Q: The target is the twitching motility protein PilT from Nostocales, possibly a single domain of it: MGIIDAIQGNRVYLDTNIWIYALEGYPEYFQDLTQLFQRITQGDLTAVTSELSLAEALVKPFQNQNLRQQQIYKQFISNSKNLSVISISRDILIEASQLRANVNIKLPDAIHAATAKLTLCSTFLTNDKRFQSVPNISVVLLSQTYSP

The starting binder is a nanobody, numbered sequentially rather than by an antibody scheme: DVQLVESGGGLVNPGGSLRLSCAASGRGFSIHNSGWFRQAPGKEREFVVAINYVGLTVDAVSLEGRFTISRDNAKNTVYLQINSLRPEDTAVYYCASARASRGVDYFDEESYDYWGQGTLVTVSS

Backbone model:
């Protein structure tokens, strides 16, 4: 089953690891990620992520003092026609706190989930199984959509 | 295996716009990263902009967003849109590509295996 068959609806949330896989070029995901981003470019899917994804992705490039990689992530994780990078609002933080009260997830994960929920994403794309415990979010695990 | 041919260069007035094309032939171009580099007379070749295999783009910050890369998969063609042209943009523009791999530095010429012959852009002073 490919990634396109697993995605429900027309609005997909991308967590931080999806960006890392797309930028760093993980061969096991080339086909699925190419199909995903082609659908986004064509307007068949709208993608949403959080500014938190940028913050998480930048940690290693800052630790390594890799200026080029820092610029790449800053440019890749930015608003475009069919991609929204959502600021961490007060409403998102309140929703994240409520999720944490009911589900055992860490604050960063709760911010991702809250962002997806408040922006009405129909699919949450990740490789972190912990998101499967969050109610009312349709989680797709990228590692379960490809066939080597 | 992949061959690249640039076109669209020419003489333009300052403030104008120009669109360069890079037609690819051969197999597997759809999983390539592609980029544009330029070389002004007497200077080293420099990075302009790149598009990776999934269509995400990165550009040289010093060029102030005046250069936009795009890809048309149906035509196996990569484009460079140059806006607000300045005399210092006068250069030979090269298309480059390589099959996607782990840990690519899109800014580095060494990341690209295939190169076109270049197309000259001249901005009148």
């Amino acid at each position: 089953m490919g990634i396109i068959d697993a995605i429900q609806g027309n609005r997909v949330y991308l967590d931080t690891n999806i960006w890392i896989y797309a930028l760093e070029g993980y061969p096991e995901y080339f086909q699925d990620l190419t199909q995903l981003f082609q659908r986004i470019t064509q307007g068949d899917l709208t993608a949403v992520t959080s500014e938190l994804s940028l913050a998480e992705a930048l940690v290693k490039p800052f630790q390594n003092q890799n200026l080029r990689q820092q610029q790449i992530y800053k440019q890749f994780i930015s608003n475009s026609k069919n991609l929204s990078v959502i600021s961490i609002s007060r409403d998102i933080l309140i929703e994240a706190s409520q999720l944490r009260a009911n589900v055992n997830i860490k604050l960063p994960d709760a911010i991702h989930a809250a962002t997806a929920k408040l922006t009405l994403c129909s699919t949450f794309l990740t490789n972190d199984k912990r998101f499967q415990s969050v109610p009312n979010i349709s989680v797709v695990l990228l590692s379960q959509t490809y066939s080597p | 295996d992949v061959q690249l041919v640039e076109s669209g260069g020419g003489l333009v007035n300052p403030g104008g716009s120009l669109r360069l094309s890079c037609a690819a032939s051969g197999r597997g171009f759809s999983i390539h990263n592609s980029g544009w580099f330029r070389q002004a007379p007497g200077k080293e070749r420099e990075f302009v902009v790149a598009i990776n295999y999934v269509g995400l783009t990165v550009d040289a910050v010093s060029l102030e967003g005046r250069f936009t890369i795009s890809r048309d998969n149906a035509k196996n063609t990569v484009y460079l849109q140059i806006n607000s042209l300045r005399p210092e943009d006068t250069a030979v523009y090269y298309c480059a590509s390589a099959r996607a791999s782990r840990g690519v530095d899109y800014f580095d010429e060494e990341s690209y295996d295939y190169w076109g012959q270049g197309t000259l852009v001249t901005v009148s002073s």

Where do they meet?

A: On a mostly helical patch of the target. The nanobody's CDR2 loop lies across Trp19, Ala22, Phe37 and Phe76, while CDR3 reaches Glu24, Tyr26, Arg68 and Ile72. All structures and binding outcomes here are computed predictions, not measurements.

Q: The first round makes the nanobody swaps Ile31Tyr and Ser101Arg. Ile31 has no steady partner, and Ser101 only grazes target Glu24, Gly25 and Phe30. What happens?

A: The modelled interaction gets stronger, so this becomes the parent sequence, the basis for further swaps. Tyr31 rests against target Phe30 and Gln31, while Arg101 stays peripheral. The ring plausibly covers unused surface, though neither swap is tested alone.

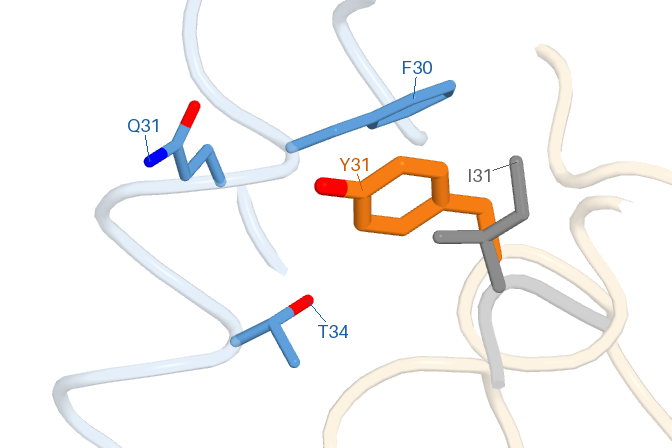
Ile31Tyr beside target Phe30, Gln31 and Thr34, with the old side chain gray, the new one orange and target residues blue. Throughout, dashed lines are the polar contacts of just the one model drawn; some don't hold up in repeat predictions, and the text doesn't count them.

Q: What about Tyr53Trp, Val54Leu and Phe107Ile? On the target, Tyr53 hydrogen-bonds to the Tyr21 and Ala22 backbone, Val54 touches Leu33 and Phe37, and Phe107 meets Arg68, Gln71 and Ile72.

A: Predicted binding is about the same, and the parent stays. Trp53 trades the backbone bonds for one to target Thr34, Leu54 adds Ala22 and Thr34, and Ile107 keeps the same partners. Gains and losses may cancel.

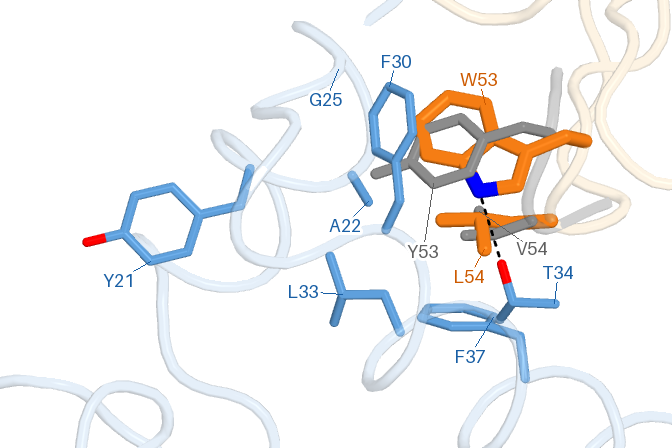
Tyr53Trp and Val54Leu near target Ala22, Phe30, Thr34 and Phe37.

Q: Next come Tyr106His and Asp108Ala. Tyr106 bonds to the target's Leu23 backbone and lies against Ile72 and Phe76; Asp108 brushes Arg68.

A: This is a better predicted binder and the new parent. His106 keeps target Ile72 and Phe76 but drops the hydrogen bond, and Ala108 remains marginal. The contacts don't explain the gain.

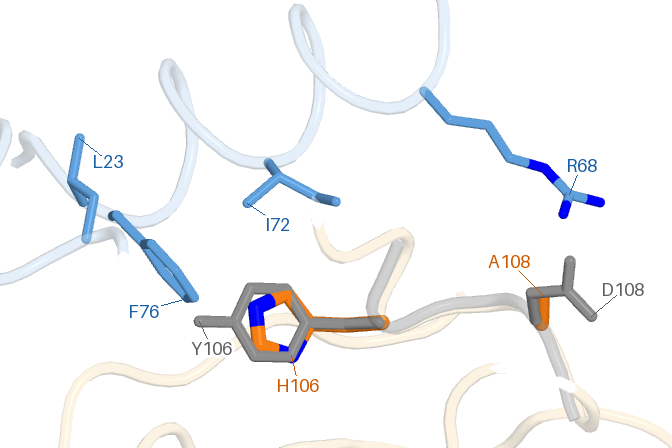
Tyr106His and Asp108Ala with target Leu23, Arg68, Ile72 and Phe76.

Q: And Thr57Leu with Asp59Asn? Thr57 skims target Gln75 and Phe76, and Asp59 has a backbone hydrogen bond with Gln75.

A: The pair is predicted to diminish binding and is dropped. Both positions keep their contacts, but neighbouring Leu56 loses target Trp19 and Val58 loses Gln75, suggesting that CDR2 sits less snugly.

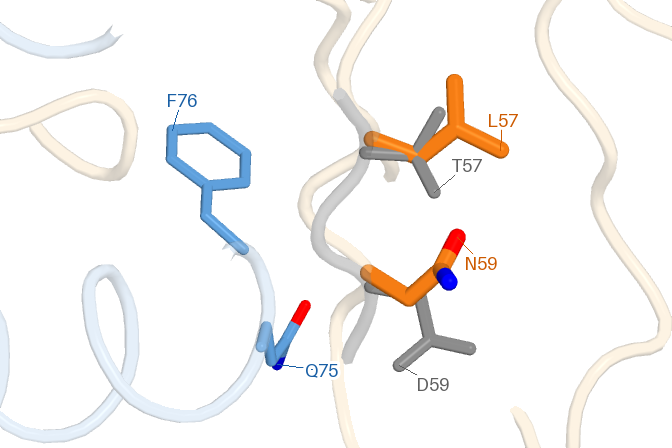
Asp59Asn and Thr57Leu beside target Gln75 and Phe76.

Q: How do Ser30Pro, Ala100Gly and Asp105Tyr fare? Ser30 has no lasting contact, Ala100 touches target Phe30, and Asp105 forms a salt bridge with Arg68.

A: The variant is a far poorer predicted binder, with no reliable placement on the target. Tyrosine cannot supply the salt bridge's negative charge, a possible cause, but proline and glycine could also disturb the loops.

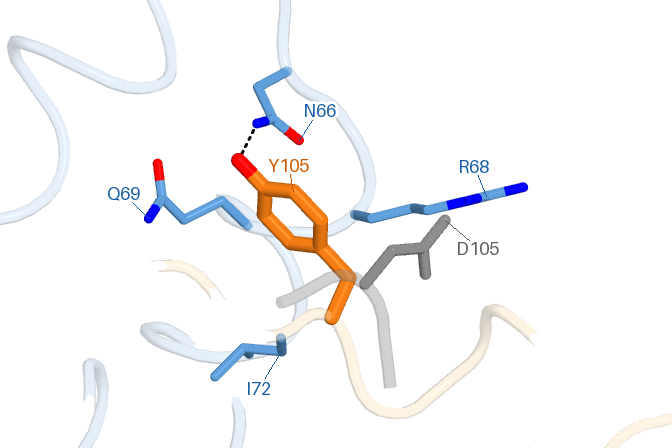
Asp105Tyr near target Asn66, Arg68, Gln69 and Ile72.

Q: Consider Val54Ile, Thr57Leu and Arg102Leu. In the parent, Val54 contacts target Ala22, Leu33 and Phe37, Thr57 grazes Gln75 and Phe76, and Arg102 lies along Glu24 and Tyr26.

A: The modelled interaction gets much weaker. Leu102 keeps its partners, but Ile54 loses target Leu33, Leu56 loses Trp19 and Phe37, and Asn52 loses its bond to Ala22. Since leucine at 54 was tolerated, shape may matter more than size there, though Thr57Leu is also suspect.

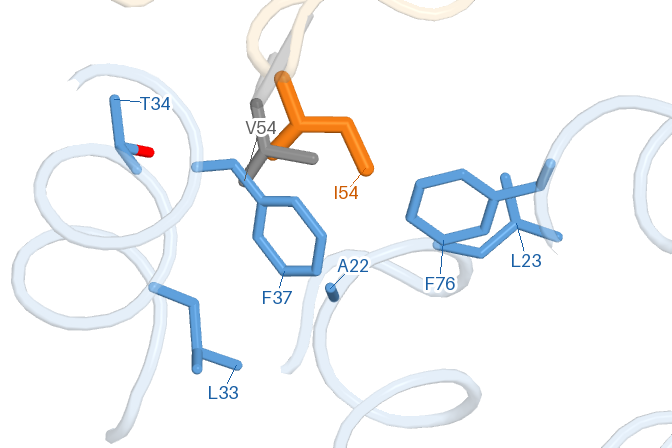
Val54Ile among target Ala22, Leu33, Phe37 and Phe76.

Q: What of Leu56Ile, Asp59Leu and Arg102His? Leu56 nestles among target Trp19, Phe37 and Phe76, Asp59 bonds to Gln75, and Arg102 flanks Glu24 and Tyr26.

A: This design is predicted to bind far more weakly. Ile56 retains only target Phe76 and Leu59 loses Gln75, although His102 gains a backbone bond with Glu24. Isoleucine branches closer to the backbone than leucine and may fit the aromatic cluster poorly.

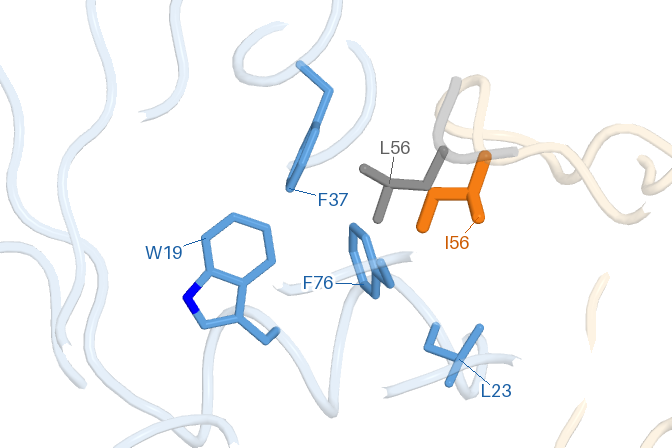
Leu56Ile with target Trp19, Leu23, Phe37 and Phe76.

Q: Suppose the swaps are Tyr31Ser and Tyr53Asn. Tyr31 covers target Phe30 and Gln31; Tyr53 touches Ala22 and Phe30 and bonds to the Tyr21 backbone.

A: They are predicted to diminish binding sharply. Ser31 has no steady contact, and Asn53 keeps only target Phe30. Small polar side chains probably cannot replace the rings' broad surface.

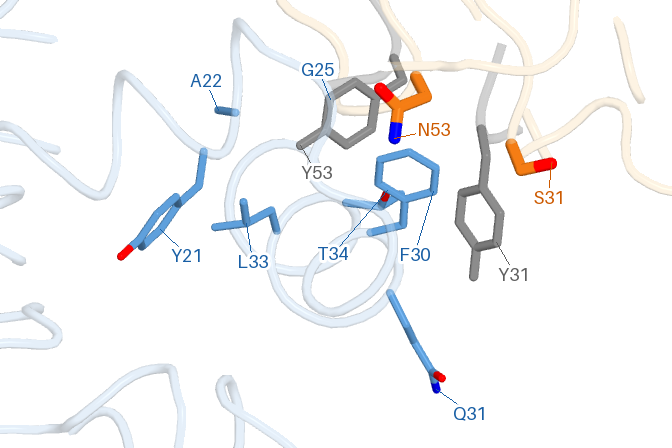
Tyr53Asn and Tyr31Ser near target Tyr21, Ala22, Phe30 and Gln31.

Q: Now Tyr53Asp, Val54Thr and Leu56Phe, where the parent's residues span target Tyr21, Ala22, Phe30, Leu33, Phe37, Trp19 and Phe76?

A: A much poorer predicted binder results, and its position on the target is uncertain. Placing a charge and a hydroxyl against a greasy surface is probably costly, and phenylalanine may not fit.

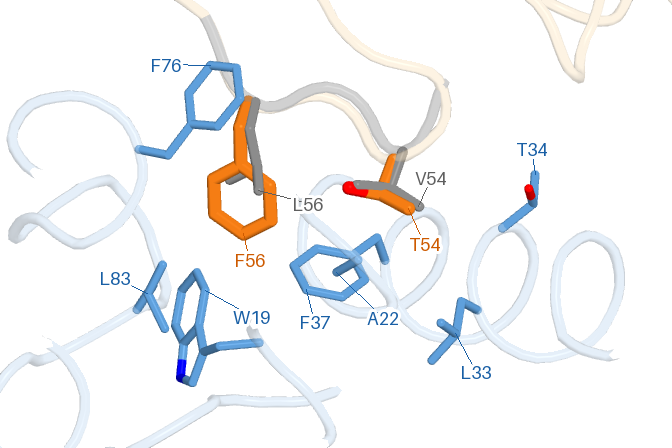
Leu56Phe and Val54Thr, laid onto the parent's pose, near target Trp19, Leu33, Phe37 and Phe76.

Q: What do Arg101Gly and His106Pro do? Arg101 has a backbone bond with target Gly25, and His106 leans on Ile72 and Phe76.

A: The modelled interaction weakens greatly. Gly101 loses that bond, Pro106 loses target Phe76, and Gly103 no longer bonds to Glu24. Both swaps alter backbone flexibility, so either might reshape CDR3.

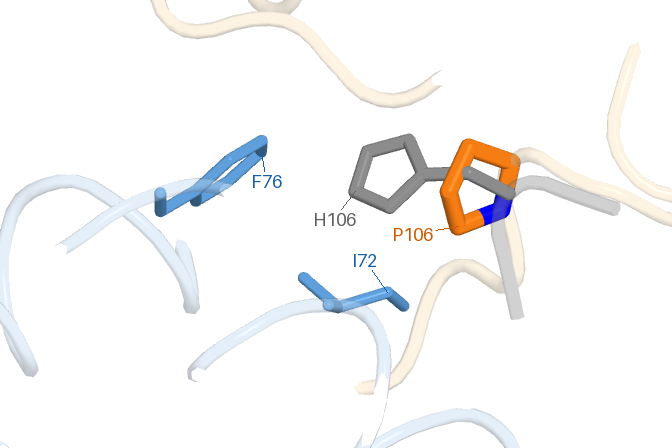
His106Pro beside target Ile72 and Phe76.

Q: Then Ser30Arg, Val58Leu and Arg99Leu? Ser30 lacks a steady partner, Val58 touches target Gln75 and Phe76, and Arg99 touches Phe30.

A: These are predicted to boost binding and pass into the parent. Leu58 adds target Ile72, while Arg30 only brushes Thr34 and Gln35, and Leu99 grazes Phe30. Leucine's longer reach at 58 is the likeliest explanation, though it isn't isolated.

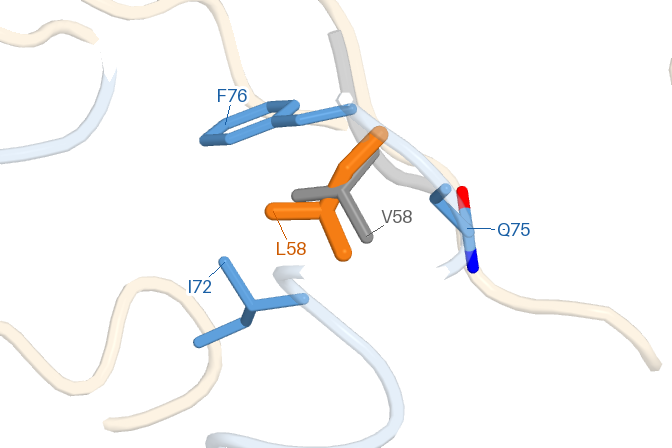
Val58Leu against target Ile72, Gln75 and Phe76.

Q: How about Arg101Gly, Val104Phe and His106Pro? Arg101 now skims target Glu24 and Gly25, Val104 skims Glu24, Gln69 and Ile72, and His106 contacts Ile72 and Phe76.

A: The variant is predicted to bind more weakly and is set aside. Phe104 finds no steady partner, Pro106 again misses target Phe76, and Gly103 again loses Glu24. The repeat suggests that the glycine and proline pairing unsettles this loop.

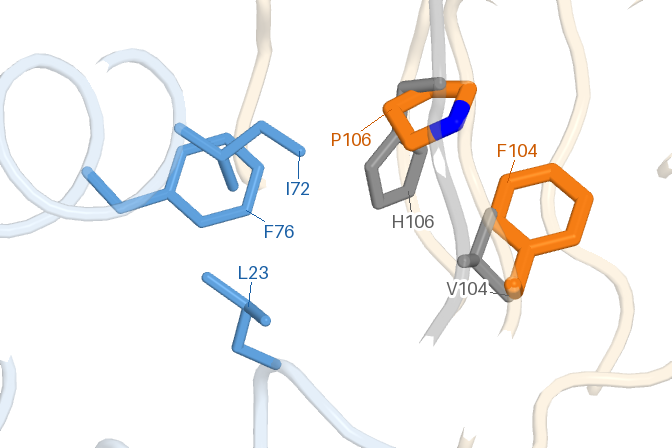
His106Pro and Val104Phe near target Leu23, Ile72 and Phe76.

Q: Take Tyr53Glu, Leu58Ser and Asp105Gln. Tyr53 meets target Tyr21, Ala22 and Phe30, Leu58 meets Ile72, Gln75 and Phe76, and Asp105 pairs with Arg68.

A: Predicted binding is far weaker, and no trustworthy arrangement emerges. The swaps remove an aromatic ring, a hydrophobic contact and a charge pair together, so any could be responsible.

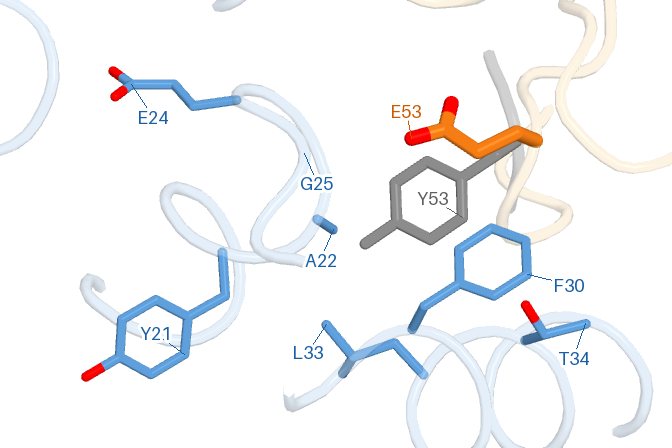
Tyr53Glu near target Tyr21, Ala22, Glu24 and Phe30.

Q: And Leu56Phe with Asp59Tyr? Leu56 sits among target Trp19, Phe37 and Phe76, and Asp59's backbone bonds to Gln75.

A: The modelled interaction gets weaker. Phe56 keeps only target Phe76, Tyr59 merely grazes Gln75, and Asn52, Leu58 and His106 all lose Phe76. The larger ring may crowd a space that suits leucine.

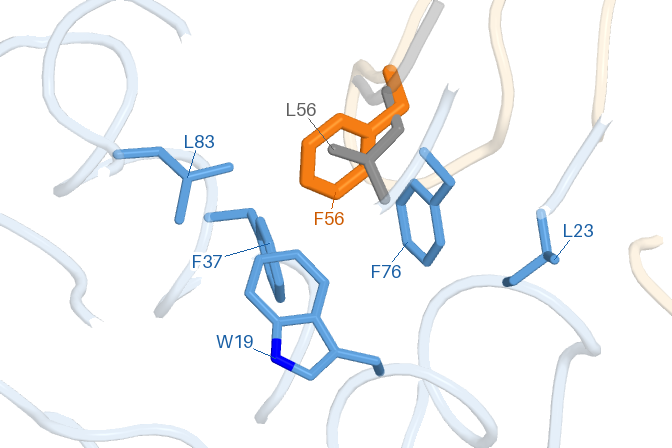
Leu56Phe among target Trp19, Leu23, Phe37 and Phe76.

Q: What follows from Asn52Pro, Leu56Asn and Ala100Ile? Asn52 bonds to the target's Ala22 backbone and touches Phe76, Leu56 fills the aromatic cluster, and Ala100 contacts Phe30.

A: The design is predicted to bind much more weakly, and the nanobody shifts position. Pro52 touches target Leu23 instead, Asn56 only skims Phe37 and Thr41, and Ile100 adds Gly25. Asp105's salt bridge also disappears. Proline cannot donate a hydrogen bond and asparagine is polar, so CDR2 probably loses its anchoring.

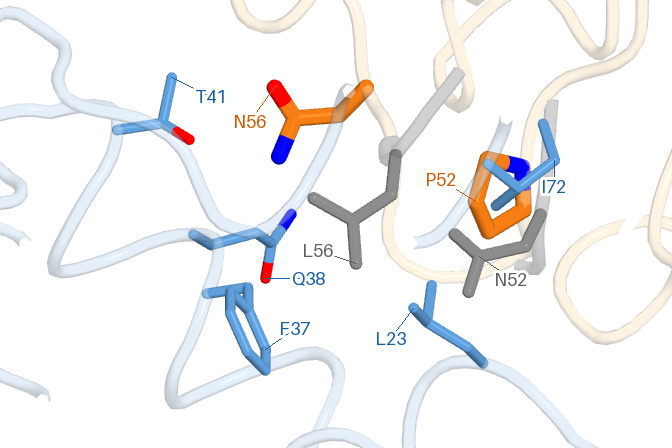
Leu56Asn and Asn52Pro, with the old binder laid onto the new pose, near target Leu23, Phe37 and Thr41.

Q: Next are Gly103Ser and Phe107Arg. Gly103 has a backbone bond to target Glu24, and Phe107 lies against Arg68, Gln71 and Ile72.

A: This is a far poorer predicted binder. Ser103 keeps its bond, while Arg107 exchanges the ring's packing for a hydrogen bond to target Gln71. Isoleucine preserved that packing earlier, so hydrophobic character seems to matter, and a positive charge near Arg68 may hurt.

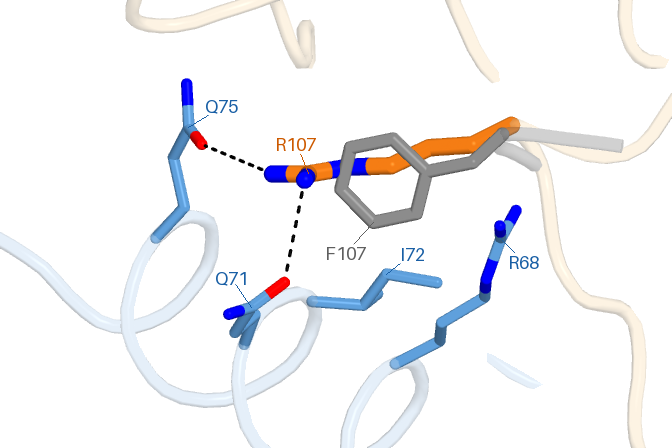
Phe107Arg beside target Arg68, Gln71, Ile72 and Gln75.

Q: What about Leu58Tyr and Ala100Arg? Leu58 touches target Ile72, Gln75 and Phe76, and Ala100 touches Phe30.

A: They are predicted to diminish binding severely, leaving no dependable model of the complex. Both side chains grow considerably, and either may be too bulky.

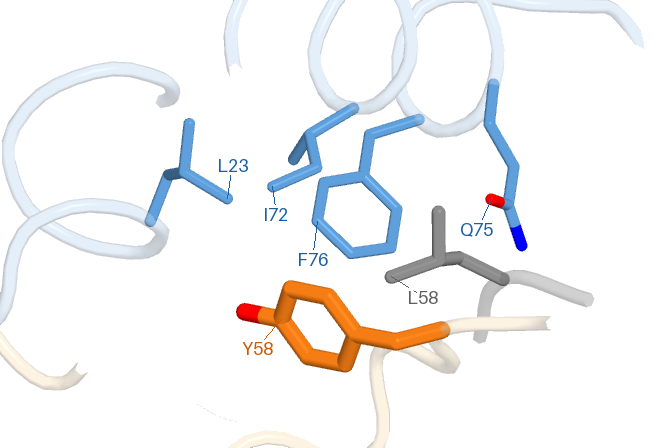
Leu58Tyr near target Leu23, Ile72, Gln75 and Phe76.

Q: And Tyr53Trp with His106Pro? Tyr53 bonds to the target's Tyr21 backbone and touches Ala22 and Phe30, while His106 contacts Ile72 and Phe76.

A: The modelled interaction gets much weaker. Trp53 bonds to the target's Ala22 backbone instead and adds Gly25 and Leu33, while Pro106 again loses Phe76. Tryptophan was tolerated earlier, whereas every variant with Pro106 falls behind, making proline the likelier cause.

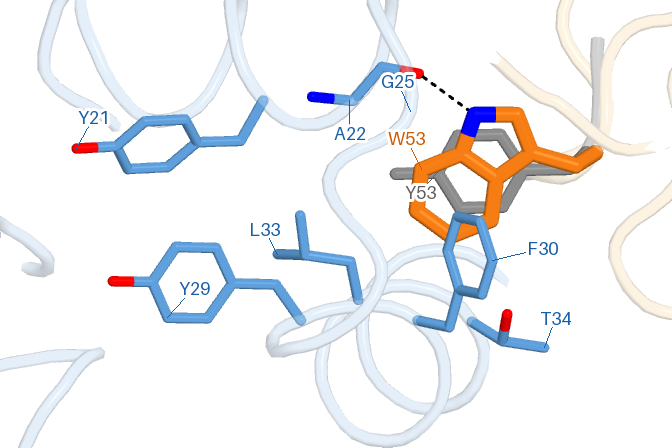
Tyr53Trp among target Tyr21, Ala22, Gly25, Phe30 and Leu33.

Q: Which design comes out best overall?

A: The parent carrying Ser30Arg, Ile31Tyr, Val58Leu, Arg99Leu, Ser101Arg, Tyr106His and Asp108Ala. It is predicted to bind far more tightly than the start, with a confidently modelled interface: DVQLVESGGGLVNPGGSLRLSCAASGRGFRYHNSGWFRQAPGKEREFVVAINYVGLTLDAVSLEGRFTISRDNAKNTVYLQINSLRPEDTAVYYCASALARRGVDHFAEESYDYWGQGTLVTVSS

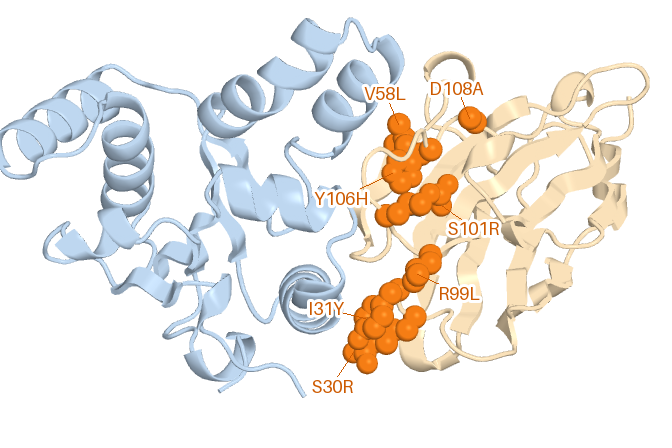
The final complex, with the target pale blue, the binder pale orange and side chains that differ from the start as orange spheres.

Q: So what does this target want from a binder?

A: The predictions favor a closely fitted, mostly hydrophobic CDR2: Leu56 among target Trp19, Phe37 and Phe76, Leu58 across Ile72, Gln75 and Phe76, and valine or perhaps leucine at 54 against Leu33 and Phe37. Aromatic rings at binder positions 31 and 53, with a small Ala100, cover target Phe30. In CDR3, they favor histidine at 106 against target Ile72 and Phe76, and a hydrophobic residue at 107.

Polar contacts surround this core: binder Asn52 and Tyr53 bond to the target backbone, Asp59 and Gly103 use their own backbones to reach Gln75 and Glu24, and Asp105 pairs with Arg68.

The predictions disfavor small polar or acidic residues at 53, replacing Leu56, leucine at 57, proline at 52 or 106, arginine at 107, and losing the charge at 105. Because the swaps always come in groups, each of these preferences is an inference.